Nanobody design against an AraC/XylS-type helix-turn-helix domain

The target is an HTH araC/xylS-type domain-containing protein from Oxalobacteraceae, and the sequence shown may be one domain of it. Its mostly helical site poses a problem of mixed chemistry: valine, leucine and methionine side chains lie among arginines and acidic residues. A binder has to cover the nonpolar surface while leaving the charged and polar groups with partners or access to water. All structures and effects on binding here come from a prediction model, and none is measured.

Target sequence: MYHQRQGGQRQFSSQLLAVSGEGDLVARLVQWLRPRVHEVIDVDRMADAVAVSSRSLDRRLRLDVGLSLAQLLVRLRMETACSLLETGSHSIKQVACNAGFGTKYNLRRSFAKHMGVLPTEYRERFD

Starting binder, a 112-residue nanobody (VHH): EVQLVESGGGLVQAGGSLRLSCVASGITFGLDSMAWYRQPPGNERDWVATIIGGLTNYADSVKGRFTVSRDNAKNTLYLQMNSLEPEDTATYYCWDIFRGIWGQGTLVTVSS

Backbone model:
């Protein structure tokens, strides 16, 4: 007879997934979020996607990567926006929409806050 | 297959500096969602720093002393560690958050 230890036991999880017995949890969340950054997403929807409570997810994310759920979403949206700006084919308005900022005002504000440059200035580095 | 290999660890005196590298192989696109962890001798792994979307954040114990950067052309993540203290002694690991994979670790020993 065999213990649950063979199927991802606490000792193995501590070594392999030191972040949690649900180290999968943060990875699963990022994998779910990345293709959906253009959508309207609140904390409840994120928690449902990975089958935990919003409070548990927020606590685990802060422990595992030092971010709130809102901060994670903004960063993934910034990642998408940067990728779209680098490829050069989208208008600033299209970048804002496709990366989930909604408006070019919101995109500009996020870029100024987090990158210290405007989206157009960022794009010019790749022209 | 995707693998992460850390390097740059070693013995350093308190107040010194080291730069760790984490090189990814077997990938076709950059290291966008990454973290650094450390495991002090006889203790659990502790979060050190995260870089997602080009934005960084740090554990309070290392803020102002450690800096994460990356070079996507080389598929390499860096951890610049300055003003090292004996409490920074640990095995340091990089973690690819999106792919869910860990490196093998590199040992940093800070002597007093």
């Amino acid at each position: 007879m065999y213990h649950q230890r063979q199927g991802g036991q606490r000792q193995f999880s501590s070594q392999l997934l030191a972040v949690s017995g649900e180290g999968d949890l943060v990875a699963r969340l990022v994998q779910w979020l990345r293709p959906r950054v253009h959508e309207v997403i609140d904390v409840d929807r994120m928690a449902d996607a990975v089958a935990v409570s919003s409070r548990s997810l927020d606590r685990r994310l802060r422990l595992d990567v030092g971010l709130s759920l809102a901060q994670l979403l903004v960063r993934l949206r910034m990642e998408t926006a940067c990728s779209l700006l680098e490829t050069g084919s989208h208008s600033i308005k299209q970048v804002a929409c496709n990366a989930g900022f909604g408006t070019k005002y919101n995109l500009r504000r996020s870029f100024a806050k987090h990158m210290g440059v405007l989206p157009t200035e960022y794009r010019e580095r790749f022209d | 297959e995707v693998q992460l290999v850390e390097s740059g660890g070693g013995l350093v005196q308190a107040g010194g500096s080291l730069r760790l590298s984490c090189v990814a192989s077997g990938i076709t696109f950059g290291l966008d969602s990454m973290a650094w962890y450390r495991q002090p001798p006889g203790n659990e792994r502790d979060w050190v720093a995260t870089i997602i979307g080009g934005l960084t954040n740090y554990a309070d114990s290392v803020k102002g002393r450690f800096t994460v950067s990356r070079d996507n052309a080389k598929n390499t993540l860096y951890l610049q560690m300055n003003s090292l203290e004996p409490e920074d002694t640990a095995t340091y690991y990089c973690w690819d958050i999106f792919r869910g994979i860990w490196g093998q670790g590199t040992l940093v020993t800070v002597s007093s």

Numbering runs sequentially along each chain and follows no antibody scheme. At the start, the binder's CDR2 lies against target Val65 to Leu67, Arg75, Leu76 and His114. CDR3 meets target Val26, Val30, Gln31 and Arg34, CDR1 reaches Arg34 and Glu79, and the framework covers Asp64 to Gly66. Each variant is made from the current lead, initially this starting design, and compared with it. Every swap is in the binder.

Variant 1. Ile97→Val shortens a CDR3 side chain that only grazes target Val26, Ala27, Val30 and Val65. Computed binding goes down sharply, and the swap is dropped. The model cannot place this binder with confidence, so there are no new contacts to read. Isoleucine may help fill the space between these small nonpolar residues, although such light contact does not by itself explain so large a loss from one missing carbon.

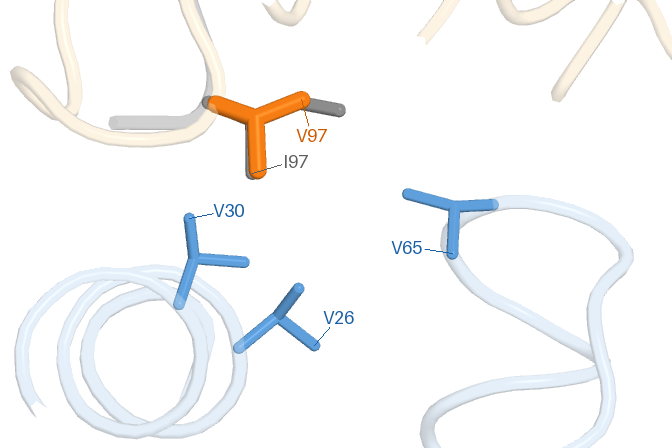
Ile97→Val, laid onto the earlier design's pose near target Val26, Val30 and Val65, with the old side chain gray, the new one orange and target residues blue. Dashes in these pictures mark polar contacts in a single prediction; the description keeps to bonds found in a majority of the models.

Variant 2. Gly53→Leu adds a side chain in CDR2, where the glycine makes only faint contact with target Arg75 and Glu79. The swap is expected to reduce affinity greatly, and the starting design remains the current lead. No reliable complex emerges. There may be no room for leucine so near the target helix, or the loop may need a backbone conformation that glycine adopts more easily.

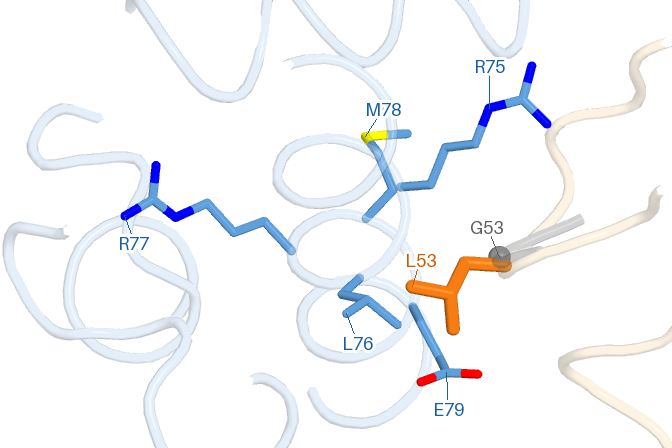
Gly53→Leu, laid onto the earlier design's pose beside target Arg75 through Glu79.

Variant 3. Ser33→Thr + Gly54→Pro alters CDR1 and CDR2 together. Ser33 hydrogen-bonds to target Arg34, while Gly54 has no consistent contact. The pair is computed to be favorable and becomes the current lead. The binder settles a little differently, with Pro54 against target Cys82 and Met115 and Thr33 just brushing Val30 and Leu76. Binder Asp32 now forms a salt bridge with target Arg34, and binder Leu55 reaches Met78. In exchange, binder Leu55 and Asn57 give up hydrogen bonds to target Arg75, and binder Trp95 leaves Val26. Proline plausibly stiffens the loop while offering a compact nonpolar ring to the sulfur-containing side chains, but the gain cannot be assigned to either swap alone.

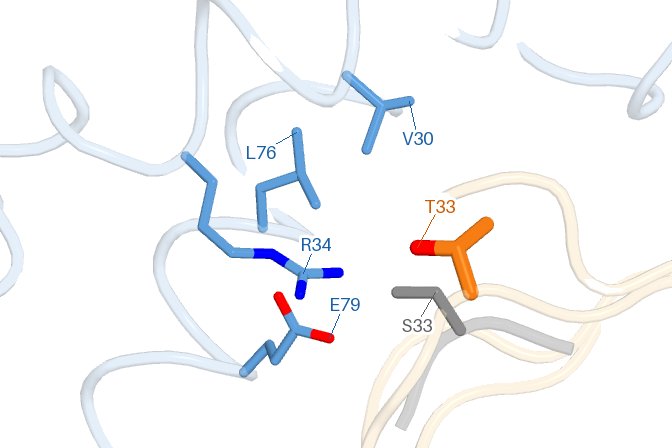
Ser33→Thr with target Val30, Arg34, Leu76 and Glu79.

Variant 4. Leu55→Phe puts an aromatic ring on a CDR2 residue that rests against target Arg75, Met78 and His114. Computed binding drops steeply, so leucine stays. Phenylalanine keeps the same neighbors, but the binder moves, and the backbone of its Thr56 loses a hydrogen bond to target Arg75. New contacts from binder Thr33 to target Glu79 and binder Ile97 to target Val30 do not make up for the swap. The larger, flatter side chain probably nudges CDR2 out of position.

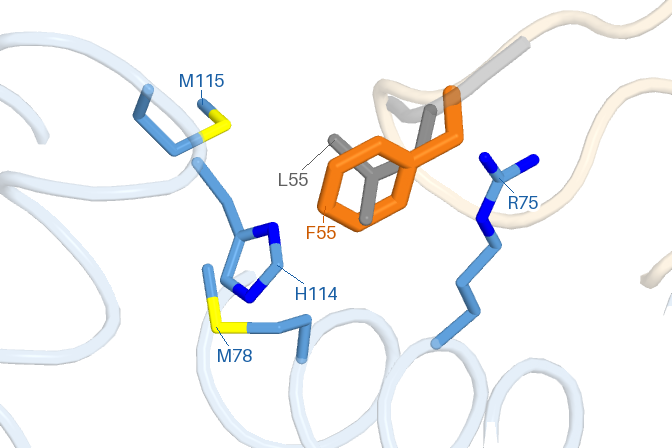
Leu55→Phe among target Arg75, Met78, His114 and Met115.

Variant 5. Asn57→Lys replaces a CDR2 amide that hydrogen-bonds to the backbone of target Val65 and Gly66 and leans on Leu67. This is computed to be strongly unfavorable and is not kept. The placement of the binder becomes too uncertain to interpret. Lysine is likely too long to reproduce the amide's bonding geometry, and it brings a positive charge toward target Arg75.

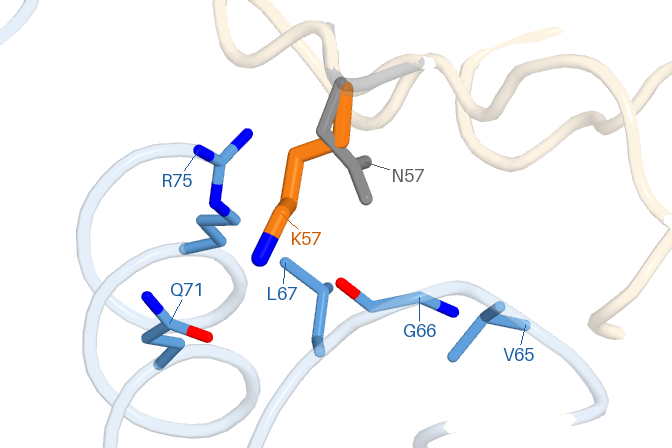
Asn57→Lys, laid onto the earlier design's pose near target Val65, Gly66, Leu67, Gln71 and Arg75.

Variant 6. Pro54→Leu + Trp95→Ser changes the CDR2 proline that contacts target Cys82 and Met115, along with a CDR3 tryptophan that in the current lead only skims target Asp64. The pair is expected to reduce affinity by a wide margin, and both swaps are discarded. The binder docks in another arrangement, with Leu54 loosely near target Ala112, Lys113, His114 and Gly116, and Ser95 without a lasting partner. Losing either the proline's constraint or the tryptophan's bulk could unseat it, and this variant cannot separate the two.

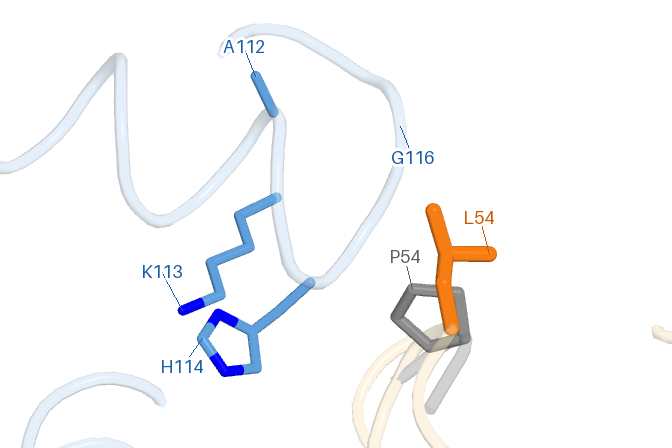
Pro54→Leu, with the old binder laid onto the new pose near target Ala112, Lys113, His114 and Gly116.

Variant 7. Pro54→Leu alone replaces the ring that lies against target Cys82 and Met115, leaving binder Trp95 in place. Computed binding goes down heavily, and proline is retained. The model finds no dependable docking. This swap is therefore enough for a large predicted loss, which leaves the effect of Trp95→Ser unknown. Since leucine is also nonpolar, the position seems to depend on proline's compact shape or its restraint of the backbone.

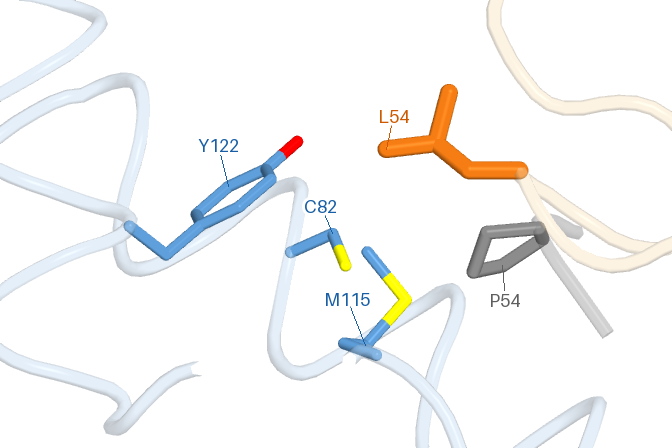
Pro54→Leu with target Cys82, Met115 and Tyr122.

Variant 8. Asn57→Leu substitutes a nonpolar side chain of similar size for the amide that bonds to the backbone of target Val65 and Gly66 and touches Leu67. The result is computed to be very unfavorable, and the current lead stands. No trustworthy structure of the complex results. Leucine might suit target Leu67, but it has no side-chain hydrogen bonds to offer and would probably leave the target's backbone groups covered and unpaired.

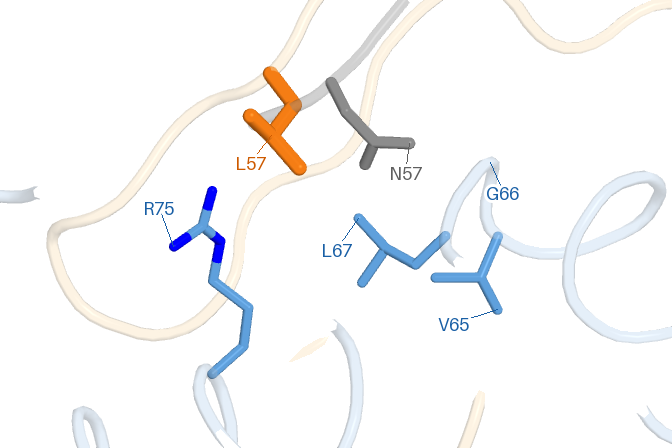
Asn57→Leu beside target Val65, Gly66, Leu67 and Arg75.

Variant 9. Asn57→Asp keeps the shape of the residue facing target Val65, Gly66 and Leu67, but turns its amide into a carboxylate. Computed binding falls a long way, and asparagine stays. Again the binder cannot be positioned reliably. Aspartate cannot donate hydrogen bonds to backbone carbonyls, and the nearby target Arg75 evidently does not compensate. Taken with lysine and leucine, this suggests a need for a short, neutral hydrogen-bond donor.

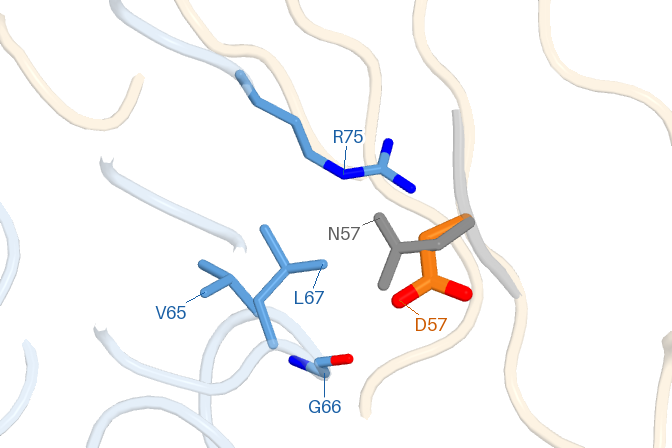
Asn57→Asp, laid onto the earlier design's pose near target Val65, Gly66, Leu67 and Arg75.

Variant 10. Thr56→Glu introduces an acid at a CDR2 position whose backbone hydrogen-bonds to target Arg75. The swap is expected to reduce affinity and is left behind. The backbone bond survives, and a change in the binder's seating brings its Tyr93 against target Phe12, but the glutamate forms no salt bridge with Arg75. These contacts do not explain the loss, though they show that a nearby opposite charge need not become a partner.

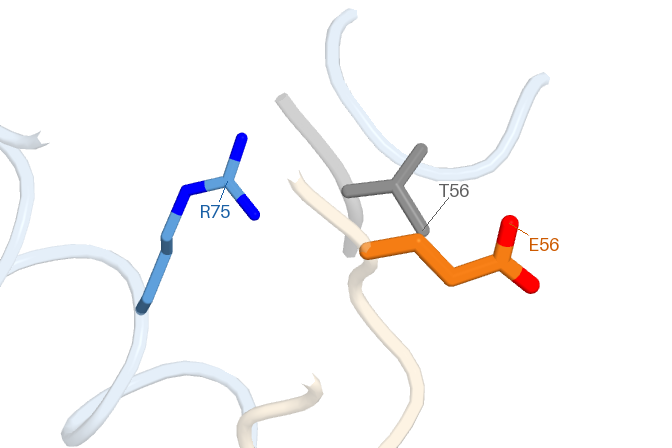
Thr56→Glu next to target Arg75.

Variant 11. Phe98→Tyr adds a hydroxyl to the CDR3 ring that lies across target Val30, Gln31 and Arg34, at a position whose backbone also bonds to Gln31. Computed binding goes up, and this becomes the current lead. Tyrosine preserves all of those interactions, while the binder adjusts so that its Ile97 presses against target Ala27 and Val30. No hydrogen bond appears for the hydroxyl itself. The benefit may come from closer seating of CDR3, with a more polar ring edge suiting the glutamine and arginine around it.

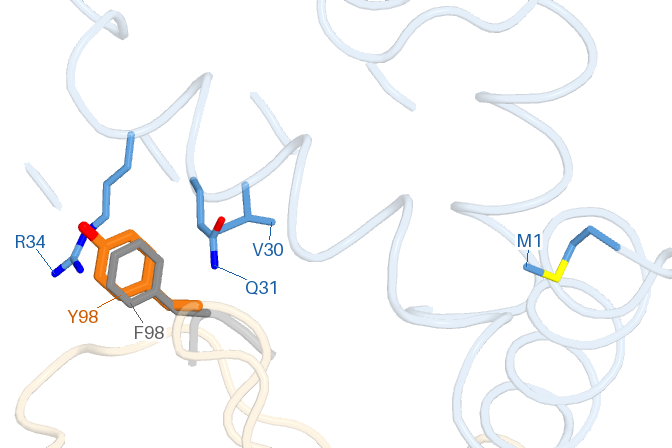
Phe98→Tyr with target Met1, Val30, Gln31 and Arg34.

Variant 12. Leu55→Phe is now made in the Tyr98 background, where the leucine still contacts target Arg75, Met78 and His114. It is computed to be strongly unfavorable, and leucine is kept. The ring holds these contacts and adds target Met115, yet the bond from the binder's Thr56 backbone to Arg75 disappears once more. Seeing the same loss in both backgrounds supports the idea that extra bulk here disturbs the neighboring backbone, at a cost that added nonpolar contact does not repay.

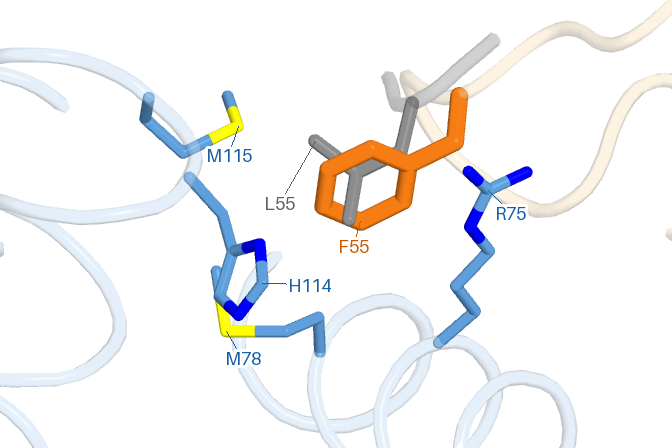
Leu55→Phe in the Tyr98 background, with target Arg75, Met78, His114 and Met115.

Variant 13. Thr50→Ile removes a CDR2 hydroxyl from a residue that both touches target Val65 and hydrogen-bonds to its backbone. Computed binding is essentially unchanged, so the current lead keeps threonine. Isoleucine stays against Val65 without the hydrogen bond. Binder Trp95 gains contact with target Ala27, while binder Leu31, Tyr37 and Tyr98 lose their packing against Glu79, Asp64 and Val30, respectively. The bond appears dispensable, perhaps because a larger nonpolar side chain offsets its loss.

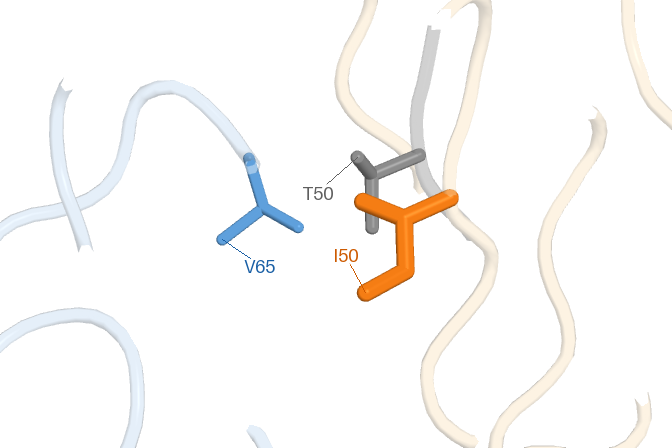
Thr50→Ile beside target Val65.

Variant 14. Leu31→Asn makes a CDR1 residue polar where it lies against target Glu79 and Ser83. Expected affinity stays about level, and the swap is not adopted. The binder shifts somewhat, and asparagine keeps contact with Glu79 but not Ser83. This polar part of the site seems to gain little from leucine's hydrophobicity, and the amide finds no hydrogen bond that would give it an advantage.

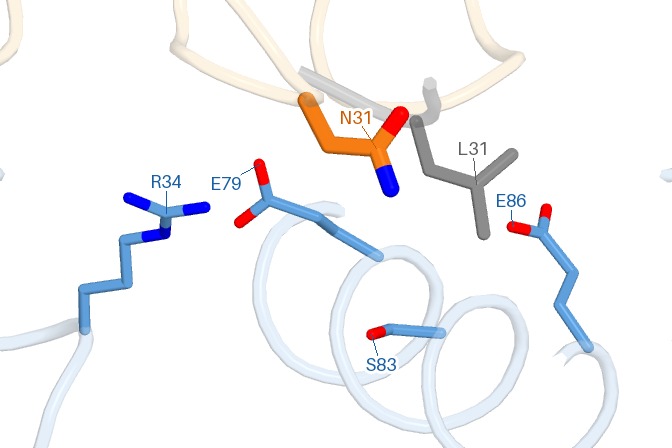
Leu31→Asn with target Arg34, Glu79, Ser83 and Glu86.

Variant 15. Leu31→Asn + Pro54→Phe replaces both the leucine beside target Glu79 and Ser83 and the proline on target Cys82 and Met115. Computed binding goes down severely, and neither swap is carried forward. Asn31 still meets Glu79. Phe54 contacts target Met115 and Tyr122 but leaves Cys82, and binder Tyr98 loses contact with target Val30. Because Leu31→Asn alone is neutral, phenylalanine is the likely cause, which agrees with the poor result for leucine at position 54.

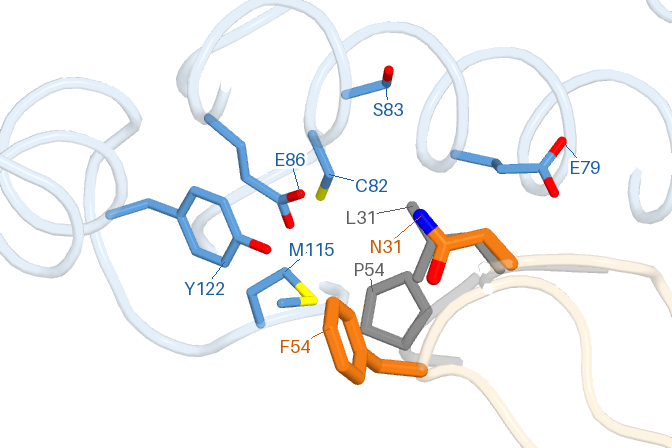
Leu31→Asn + Pro54→Phe with target Glu79, Cys82, Ser83, Glu86, Met115 and Tyr122.

Variant 16. Phe29→Gly strips the ring from a CDR1 residue that has no persistent contact with the target. The swap is expected to enhance affinity and is taken into the current lead. Glycine makes no contact either, but the binder repositions. Its Thr33 now hydrogen-bonds to target Glu79, and its Asp32 moves against that glutamate despite their like charges. Binder Leu31 lets go of target Glu79 and Ser83, and binder Ile97 of target Val26. The effect looks indirect: a more flexible CDR1 may let neighboring residues find better positions.

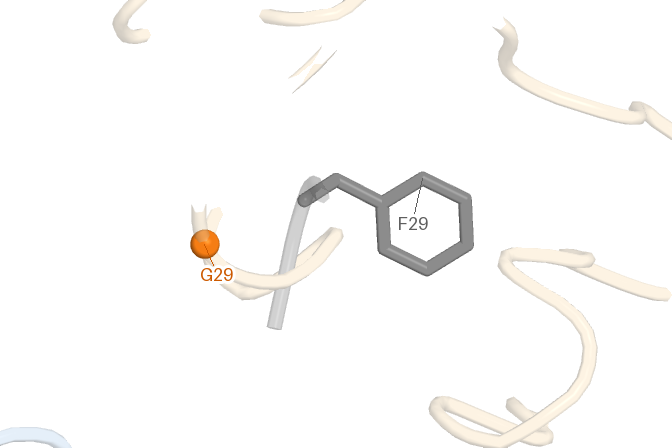
Phe29→Gly, with the old binder laid onto the new pose and no target residue close enough to be drawn.

The best design overall is variant 16, which carries Phe29→Gly + Ser33→Thr + Gly54→Pro + Phe98→Tyr. Its computed binding is far above that of the starting design, and its interface is predicted with confidence.

Final sequence: EVQLVESGGGLVQAGGSLRLSCVASGITGGLDTMAWYRQPPGNERDWVATIIGPLTNYADSVKGRFTVSRDNAKNTLYLQMNSLEPEDTATYYCWDIYRGIWGQGTLVTVSS

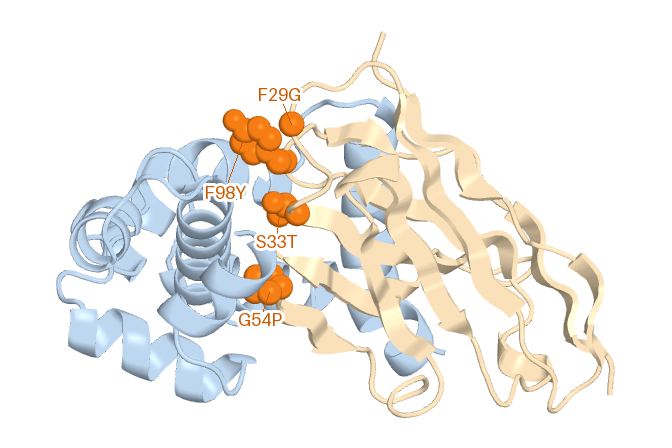
The whole final complex, with the target pale blue, the binder pale orange and side chains that differ from the start as orange spheres.

For this target, the predictions favor a closely fitted CDR2. They call for asparagine at binder position 57 to bond with the backbone of target Val65 and Gly66, leucine at 55 against target Arg75, Met78 and His114, and proline at 54 on target Cys82 and Met115. Glycine is preferred at 53, as is threonine at 56, with its backbone bond to target Arg75 intact.

In CDR3, they favor the full length of isoleucine at 97 and a tyrosine at 98 across target Val30, Gln31 and Arg34. In CDR1, they favor glycine at 29, in an arrangement where Asp32 pairs with target Arg34 and Thr33 with target Glu79. The modelled interface also uses binder Tyr37 and Trp47 around target Asp64 to Gly66, Arg45 and Trp102 on target Val19, Ile52 on target Arg75, Leu76 and Glu79, and Trp95 on target Val26, though none of these is varied alone. Binder positions 31 and 50 each accept the polar and nonpolar residues tried.

The predictions argue against extra bulk at binder positions 53 to 55, a charged or purely nonpolar side chain at 57, glutamate at 56, and trimming Ile97.